# A minibinder against DinB, one substitution at a time

Target, DNA damage-inducible protein DinB from Schleiferiaceae: MHFKKPQPTDVPAFYQGYIASLPDGHVLNLMELGKKRMTDMLSSLEPKDLNTSYQAGKWTLAQVIRHVIDAETVFLYRALTMSRRDSTELPSFDENSWADSTALNAQLLSPSALLRDYLLIRNLSINTFSRMTVDELFFRGRASSFETCANDLAFIITGHEYHHLNVIGERYIKF

Starting 65-residue minibinder: SRRRSAFIDAMPLFLAARPKARGEGKERLNDKFRKVQEVFKANPDDPALDGLIADFTAEANKALQ

This is the structural model for those sequences.
């Protein structure tokens, strides 16, 4: 198979925890599993769940989920760029500034908007990665002052989501 | 790990069962999921999670019937 789970030394320190926490398996299958998990969760959440946080100053659950969607969009763009053998340095993004901005637009944070936008980006990710050749997957480019490739970004997308699903279950579930 | 995956799978099950549980069944459901959360937070690889998640799952499935 084309994809290879990176070793910690193959990715920046910031991403190593996302990779280390992933179960074994084909990364596209892990993306499909993540899609099922997010869909099941979003289908069961009510607006009151989405509009609260576990602590003052922390993101609401809706902001966490929107962050997962927005971050996947950025990671997929980086993977696409590198798969085109474009070595242009790509910028970082300020996740707190973005979360603050999305909180000002309630249309982005409803259950239906979160579910629809999540499915759009996840399905595009699966289709995009599934069509990459080995050479496209492993072309080294730069983003956020780090060297990486589309292969590693597929695992980063999946691990980032897995991390946030754990945090949601641990801290965001109301009784 | 399989325990982390099992925890992530337990979360949507709780959310589905939560509006269906009644009376003492609601208290049991909440207490069992809370115990899973507490143990997971302390050690996501704790072997006790296997039994706690199974016990929670049985309660959630009862509420969904």
């Amino acid at each position: 198979m084309h994809f290879k789970k990176p070793q910690p030394t193959d990715v920046p320190a910031f991403y190593q925890g996302y990779i280390a926490s992933l179960p074994d398996g084909h990364v596209l299958n892990l993306m499909e599993l993540g899609k099922k998990r997010m869909t099941d969760m979003l289908s069961s959440l009510e607006p009151k769940d989405l509009n609260t946080s576990y602590q003052a100053g922390k993101w609401t659950l809706a902001q966490v989920i929107r962050h997962v969607i927005d971050a996947e969009t950025v990671f997929l763009y980086r993977a696409l760029t590198m798969s085109r053998r474009d070595s242009t340095e790509l910028p970082s993004f300020d996740e707190n500034s973005w979360a603050d901005s999305t909180a000002l637009n309630a249309q982005l944070l409803s259950p239906s908007a979160l579910l629809r936008d999540y499915l759009l980006i996840r399905n595009l990710s699966i289709n995009t990665f599934s069509r990459m050749t080995v050479d496209e997957l492993f072309f080294r480019g730069r983003a956020s002052s780090f060297e990486t490739c589309a292969n590693d970004l597929a695992f980063i997308i999946t691990g980032h989501e897995y991390h946030h699903l754990n945090v949601i279950g641990e801290r965001y579930i109301k009784f | 790990s399989r325990r982390r995956s099992a925890f992530i799978d337990a979360m949507p099950l709780f959310l589905a069962a939560r509006p269906k549980a009644r009376g003492e069944g609601k208290e049991r459901l909440n207490d069992k999921f809370r115990k899973v959360q507490e143990v997971f937070k302390a050690n996501p690889d704790d072997p006790a999670l296997d039994g706690l998640i199974a016990d929670f799952t049985a309660e959630a499935n009862k509420a969904l019937q």

The site comprised two helical stretches of the target, around R37–S44 and Y162–E170, and adjoining loops, including a tail ending in I173, K174 and F175. Binder helix 1 bridged both stretches, while helix 2 covered the second and the tail. Every structure and binding outcome here came from computational prediction, not measurement.

Each step modified the parent sequence, meaning the best design up to that point.

## Helix 1 and its polar edge

The first step, D9S with N30D, was predicted to be severely damaging. In the parent, D9 formed a salt bridge with target R37, and N30 on helix 2 rested against target F175. The variant could not be placed reliably, so its contacts offered no explanation.

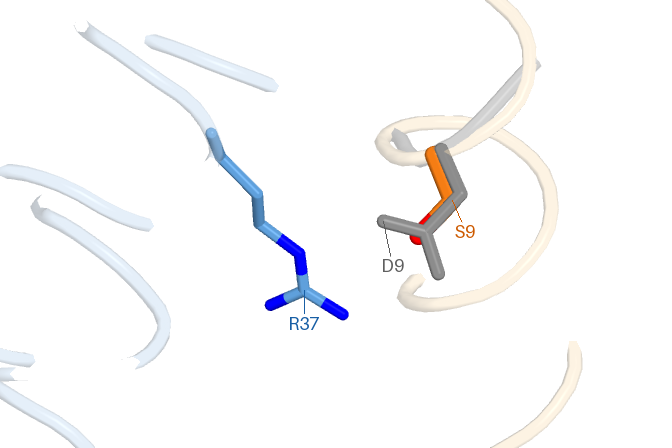
D9S overlaid on the parent's pose near target R37, with the old side chain gray, the new one orange and the target blue. Here and below, any dashes link polar atoms that lie close in one sampled model; the discussion ignores those that don't recur across predictions.

S5Q alone gave a far poorer predicted binder. S5 had hydrogen-bonded to target Y162, and no trustworthy binding arrangement emerged without it. Glutamine may have been too long for such a close approach.

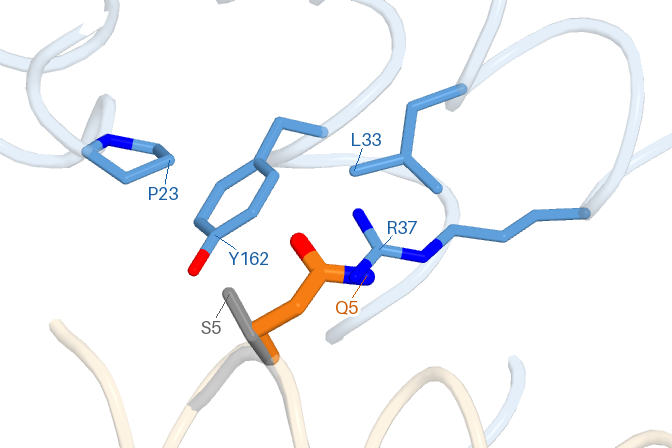
S5Q overlaid on the parent's pose, with target P23, L33, R37 and Y162.

D9N with M11F was predicted to diminish binding sharply. The pair removed the charge facing target R37 and enlarged a side chain lying against target M41, I168, G169 and I173. The binder's placement was again uncertain, and either change could have contributed.

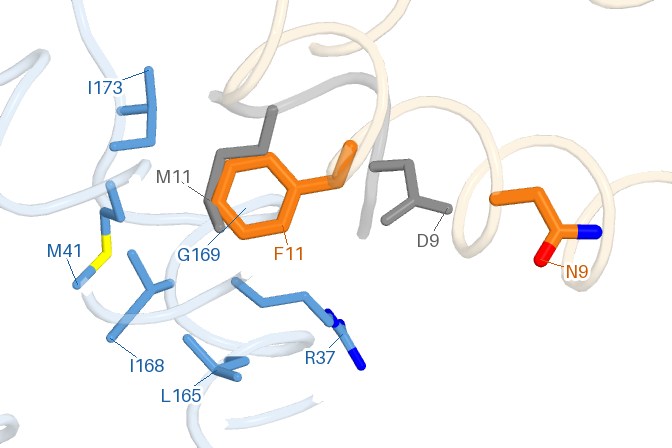
M11F and D9N near target R37, M41, I168 and I173.

## Helix 2 against the target's last helix and tail

Combining R34N and F40W was predicted to be highly damaging. R34 had leaned on target F175, and F40 on target N166. With no dependable model of the new complex, the cause stayed unclear.

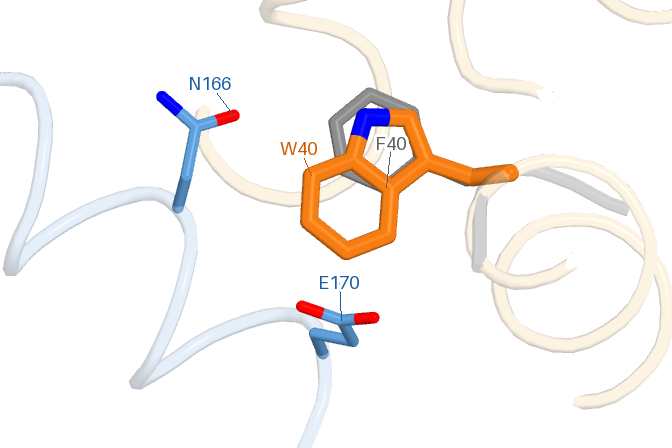
F40W superimposed on the parent's pose beside target N166 and E170.

F40Y was predicted to boost binding and entered the parent sequence. Tyrosine preserved the ring's contact with target N166, added a hydrogen bond to it and also lay against target E170. The hydroxyl probably suited this polar patch by giving the asparagine amide a partner.

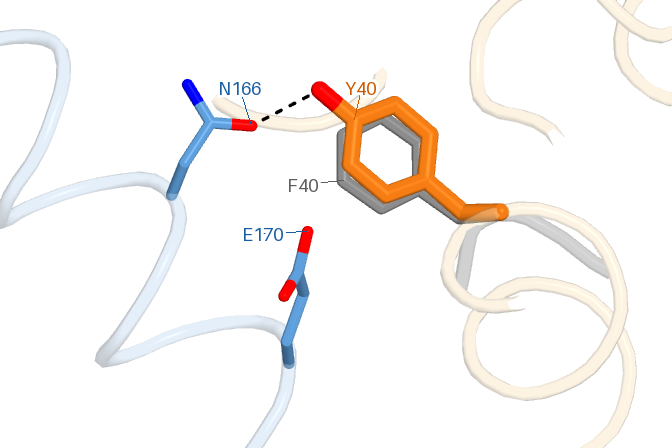
F40Y beside target N166 and E170.

Next, D9E with F33I made a much poorer predicted binder. E9 retained the salt bridge to target R37, but I33 reached only target F175, where phenylalanine had also covered I173. Binder M11 and R18 lost contacts too. Losing a ring that spanned two hydrophobic residues was a plausible cause, though neither substitution was tested alone.

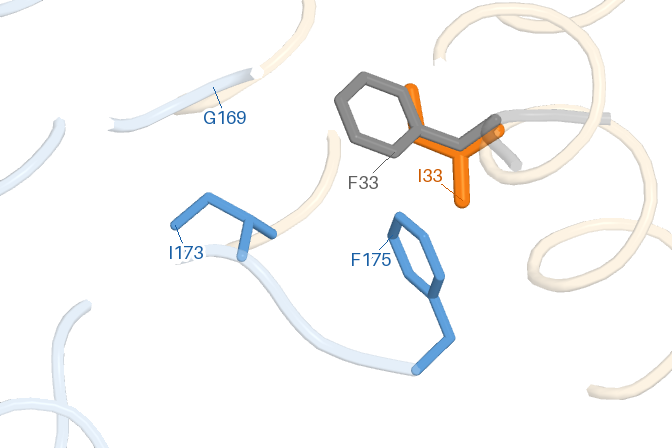
F33I with target G169, I173 and F175.

## Along helix 1

P19R with T57I was predicted to be advantageous, and both were carried forward. Proline had made no stable target contact, whereas R19 lay against target S44 and formed a salt bridge with target E46. Binder Q37 also engaged target E170. Position 57, on helix 3, had no lasting contact before or after. The new charge pair and the removal of a helix-straining proline may have helped, but a contribution from I57 could not be excluded.

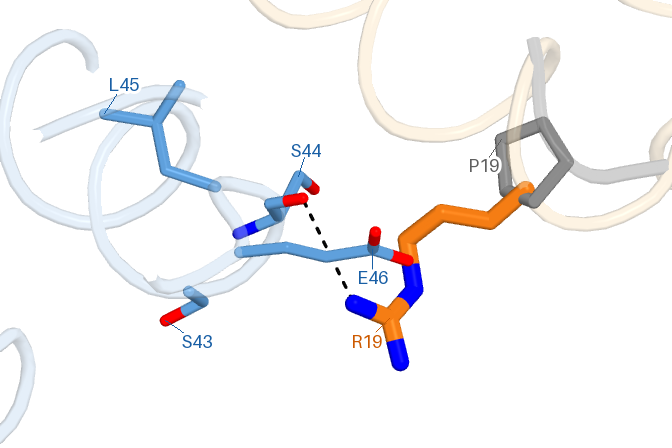
P19R beside target S43, S44, L45 and E46.

I8L with D9S was predicted to be tolerated, with no clear gain, so the parent stayed. Leucine touched the same target residues as isoleucine: R37, Y162, L165 and N166. S9 replaced the salt bridge to target R37 with a hydrogen bond, and binder S5 switched from target Y162 to R37. The charge at position 9 therefore seemed dispensable in this setting.

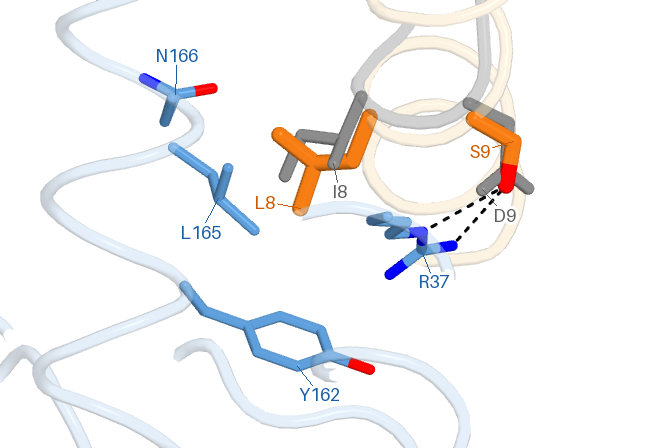
I8L and D9S with target R37, Y162, L165 and N166.

## Around target N166 and E170

Q37S with Y40V was predicted to diminish binding greatly. Q37 had hydrogen-bonded to the backbone of target G169 and E170, and Y40 to target N166. Their replacements only grazed the surface, presumably for lack of reach. New contacts from binder R4 to this patch apparently did not compensate.

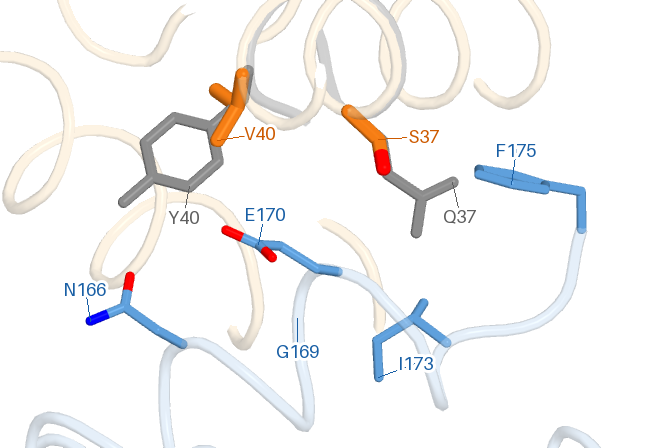
Q37S and Y40V with target N166, G169, E170 and F175.

R34T with Y40W yielded a far poorer predicted binder. Tryptophan still covered target N166 and E170 but lacked tyrosine's hydrogen bond, while binder positions 33 and 34 both lost hold of target F175. Either loss could have mattered.

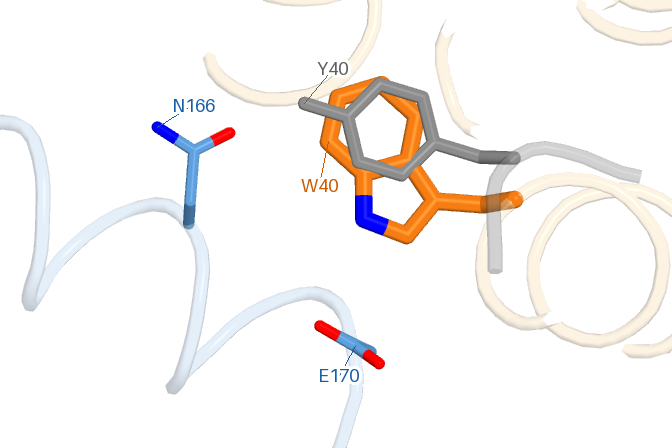
Y40W beside target N166 and E170.

The step pairing S1W and F7T was predicted to be very damaging. S1 had only brushed the target, and tryptophan found no stable partner. T7 kept contact with target G169 but not E170, and binder S5 lost its hydrogen bonds to target Y162. A broad ring may cover the backbone exposed at a glycine better than a small side chain can.

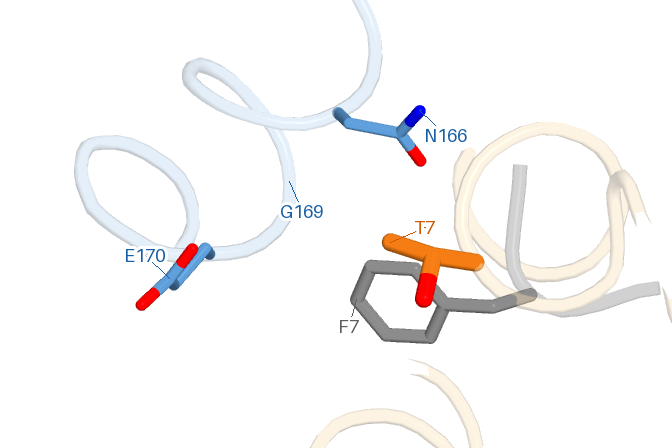
F7T with target N166, G169 and E170.

The reversion Y40F was predicted to diminish binding. Phenylalanine still lay against target N166 and E170, but the hydrogen bond was gone. Together with the earlier F40Y step, this singled out the hydroxyl as the useful feature.

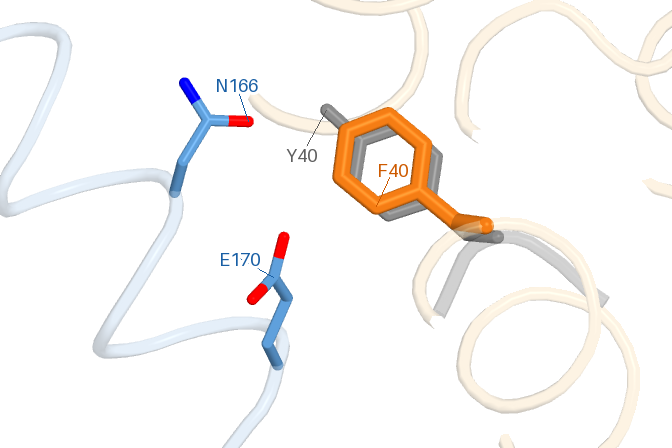
Y40F beside target N166 and E170.

## The hydrophobic center and its rim

F33Y with R34A produced a poorer predicted binder. Both positions kept their partners in the target's tail, although binder S5, P12 and Q37 lost interactions elsewhere. A hydroxyl among hydrophobic neighbors or thinner coverage of target F175 might have been responsible, but the contacts did not settle it.

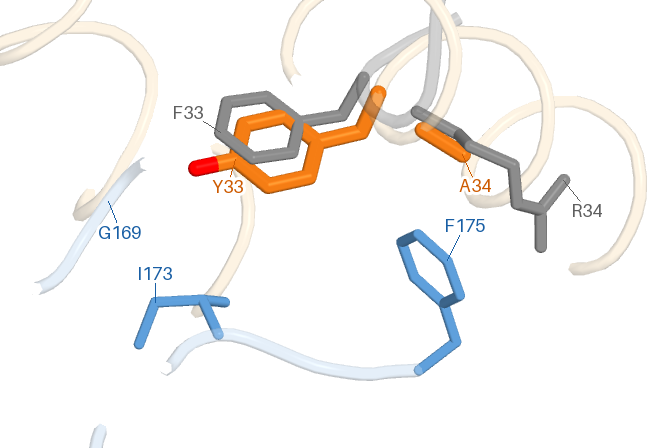
F33Y and R34A with target G169, I173 and F175.

On its own, M11F was predicted to be damaging. The ring kept methionine's target partners, M41, I168, G169 and I173, and added L165. Touching more residues evidently did not ensure a better fit, and flexible methionine may have settled between the target helices more easily.

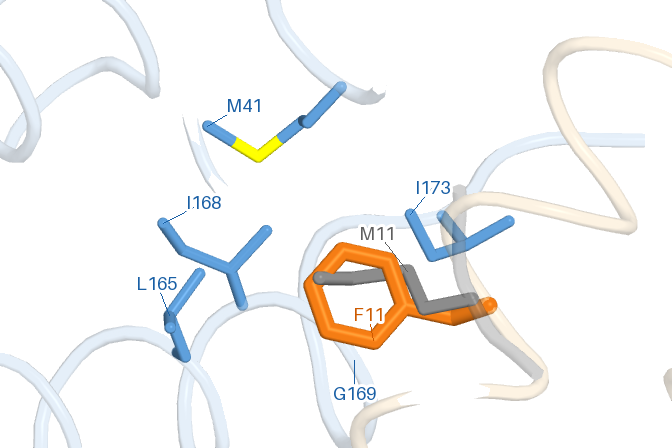
M11F among target M41, L165, I168, G169 and I173.

P12I with Q37R gave a better predicted binder, which became the parent sequence. I12 kept proline's contacts with target D40 and M41 and added target R37. The binder's new R37 still lay against target E170 and F175, but hydrogen-bonded to the backbone of target I173 instead of G169 and E170. Binder S1 also gained a backbone hydrogen bond to target Y162. A more regular helix 1, arginine's longer reach or both could have explained the gain.

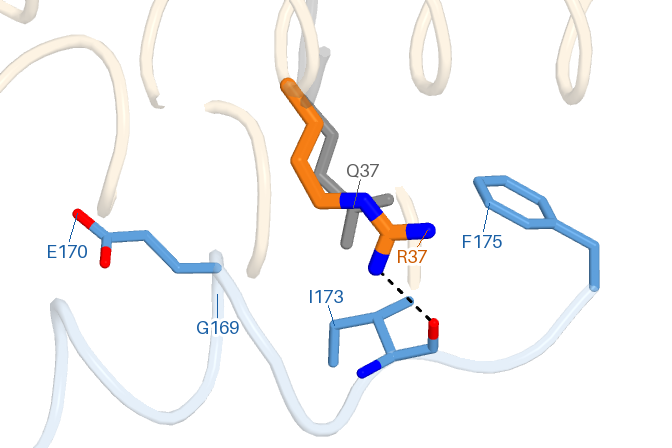
Q37R with target G169, E170, I173 and F175.

I8Y was predicted to diminish binding. Tyrosine met the same target residues as isoleucine, yet binder S1, R4 and S5 each lost an interaction with target Y162. The bulky ring probably nudged the start of the binder away.

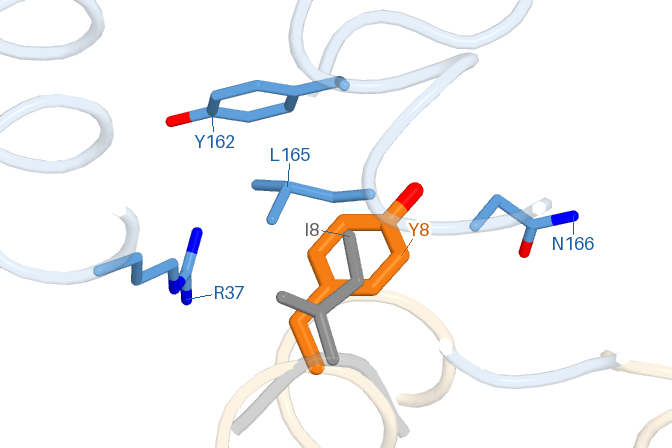
I8Y among target R37, Y162, L165 and N166.

F7S with I8M was predicted to be strongly damaging. M8 retained isoleucine's partners, but S7 no longer held target G169 or E170. Binder M11 and F33 lost some packing, and binder R19 lost its salt bridge. As with F7T, the missing ring was the likelier cause, although position 7 was never changed alone.

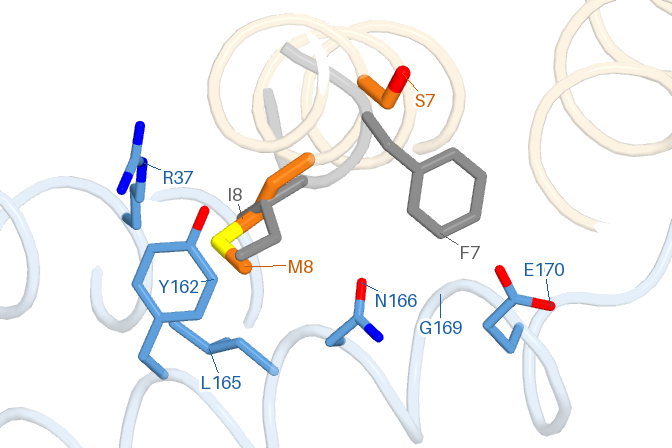
I8M and F7S with target R37, Y162, L165, N166, G169 and E170.

## What this target wants from a binder

The best design carried P12I, P19R, Q37R, F40Y and T57I. It was a far better predicted binder than the start, with a confidently modelled interface.

Final sequence: SRRRSAFIDAMILFLAARRKARGEGKERLNDKFRKVREVYKANPDDPALDGLIADFIAEANKALQ

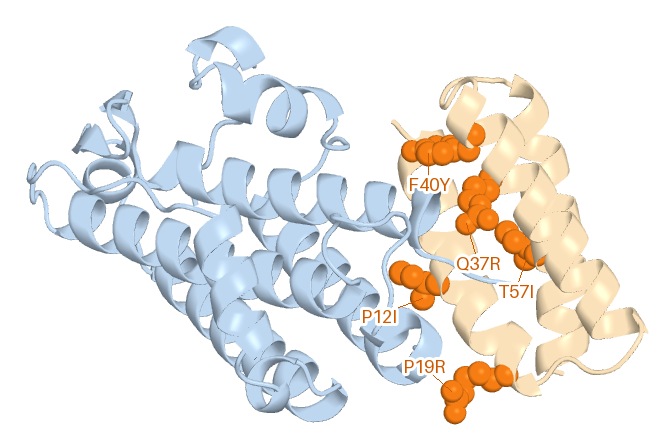
The final complex, with the target pale blue, the binder pale orange and side chains that differ from the start as orange spheres.

The predictions favored a hydrophobic face on binder helix 1: a ring at 7, isoleucine or leucine at 8, methionine at 11, and F14 and L15 joining F33 of helix 2 around the target's tail. At the rim they favored polar side chains long enough to reach their partners. The clearest case was Y40, hydrogen-bonded to target N166. Binder R19 facing target E46, binder R37 reaching the tail backbone, and I12 each arrived in a favorable pair, so their individual value was less certain.

The predictions disfavored extra bulk at binder positions 5, 8 and 11, and losing the hydroxyl at 40. Paired substitutions also argued against removing the rings at 7 and 33 or shortening the side chains at 34 and 37.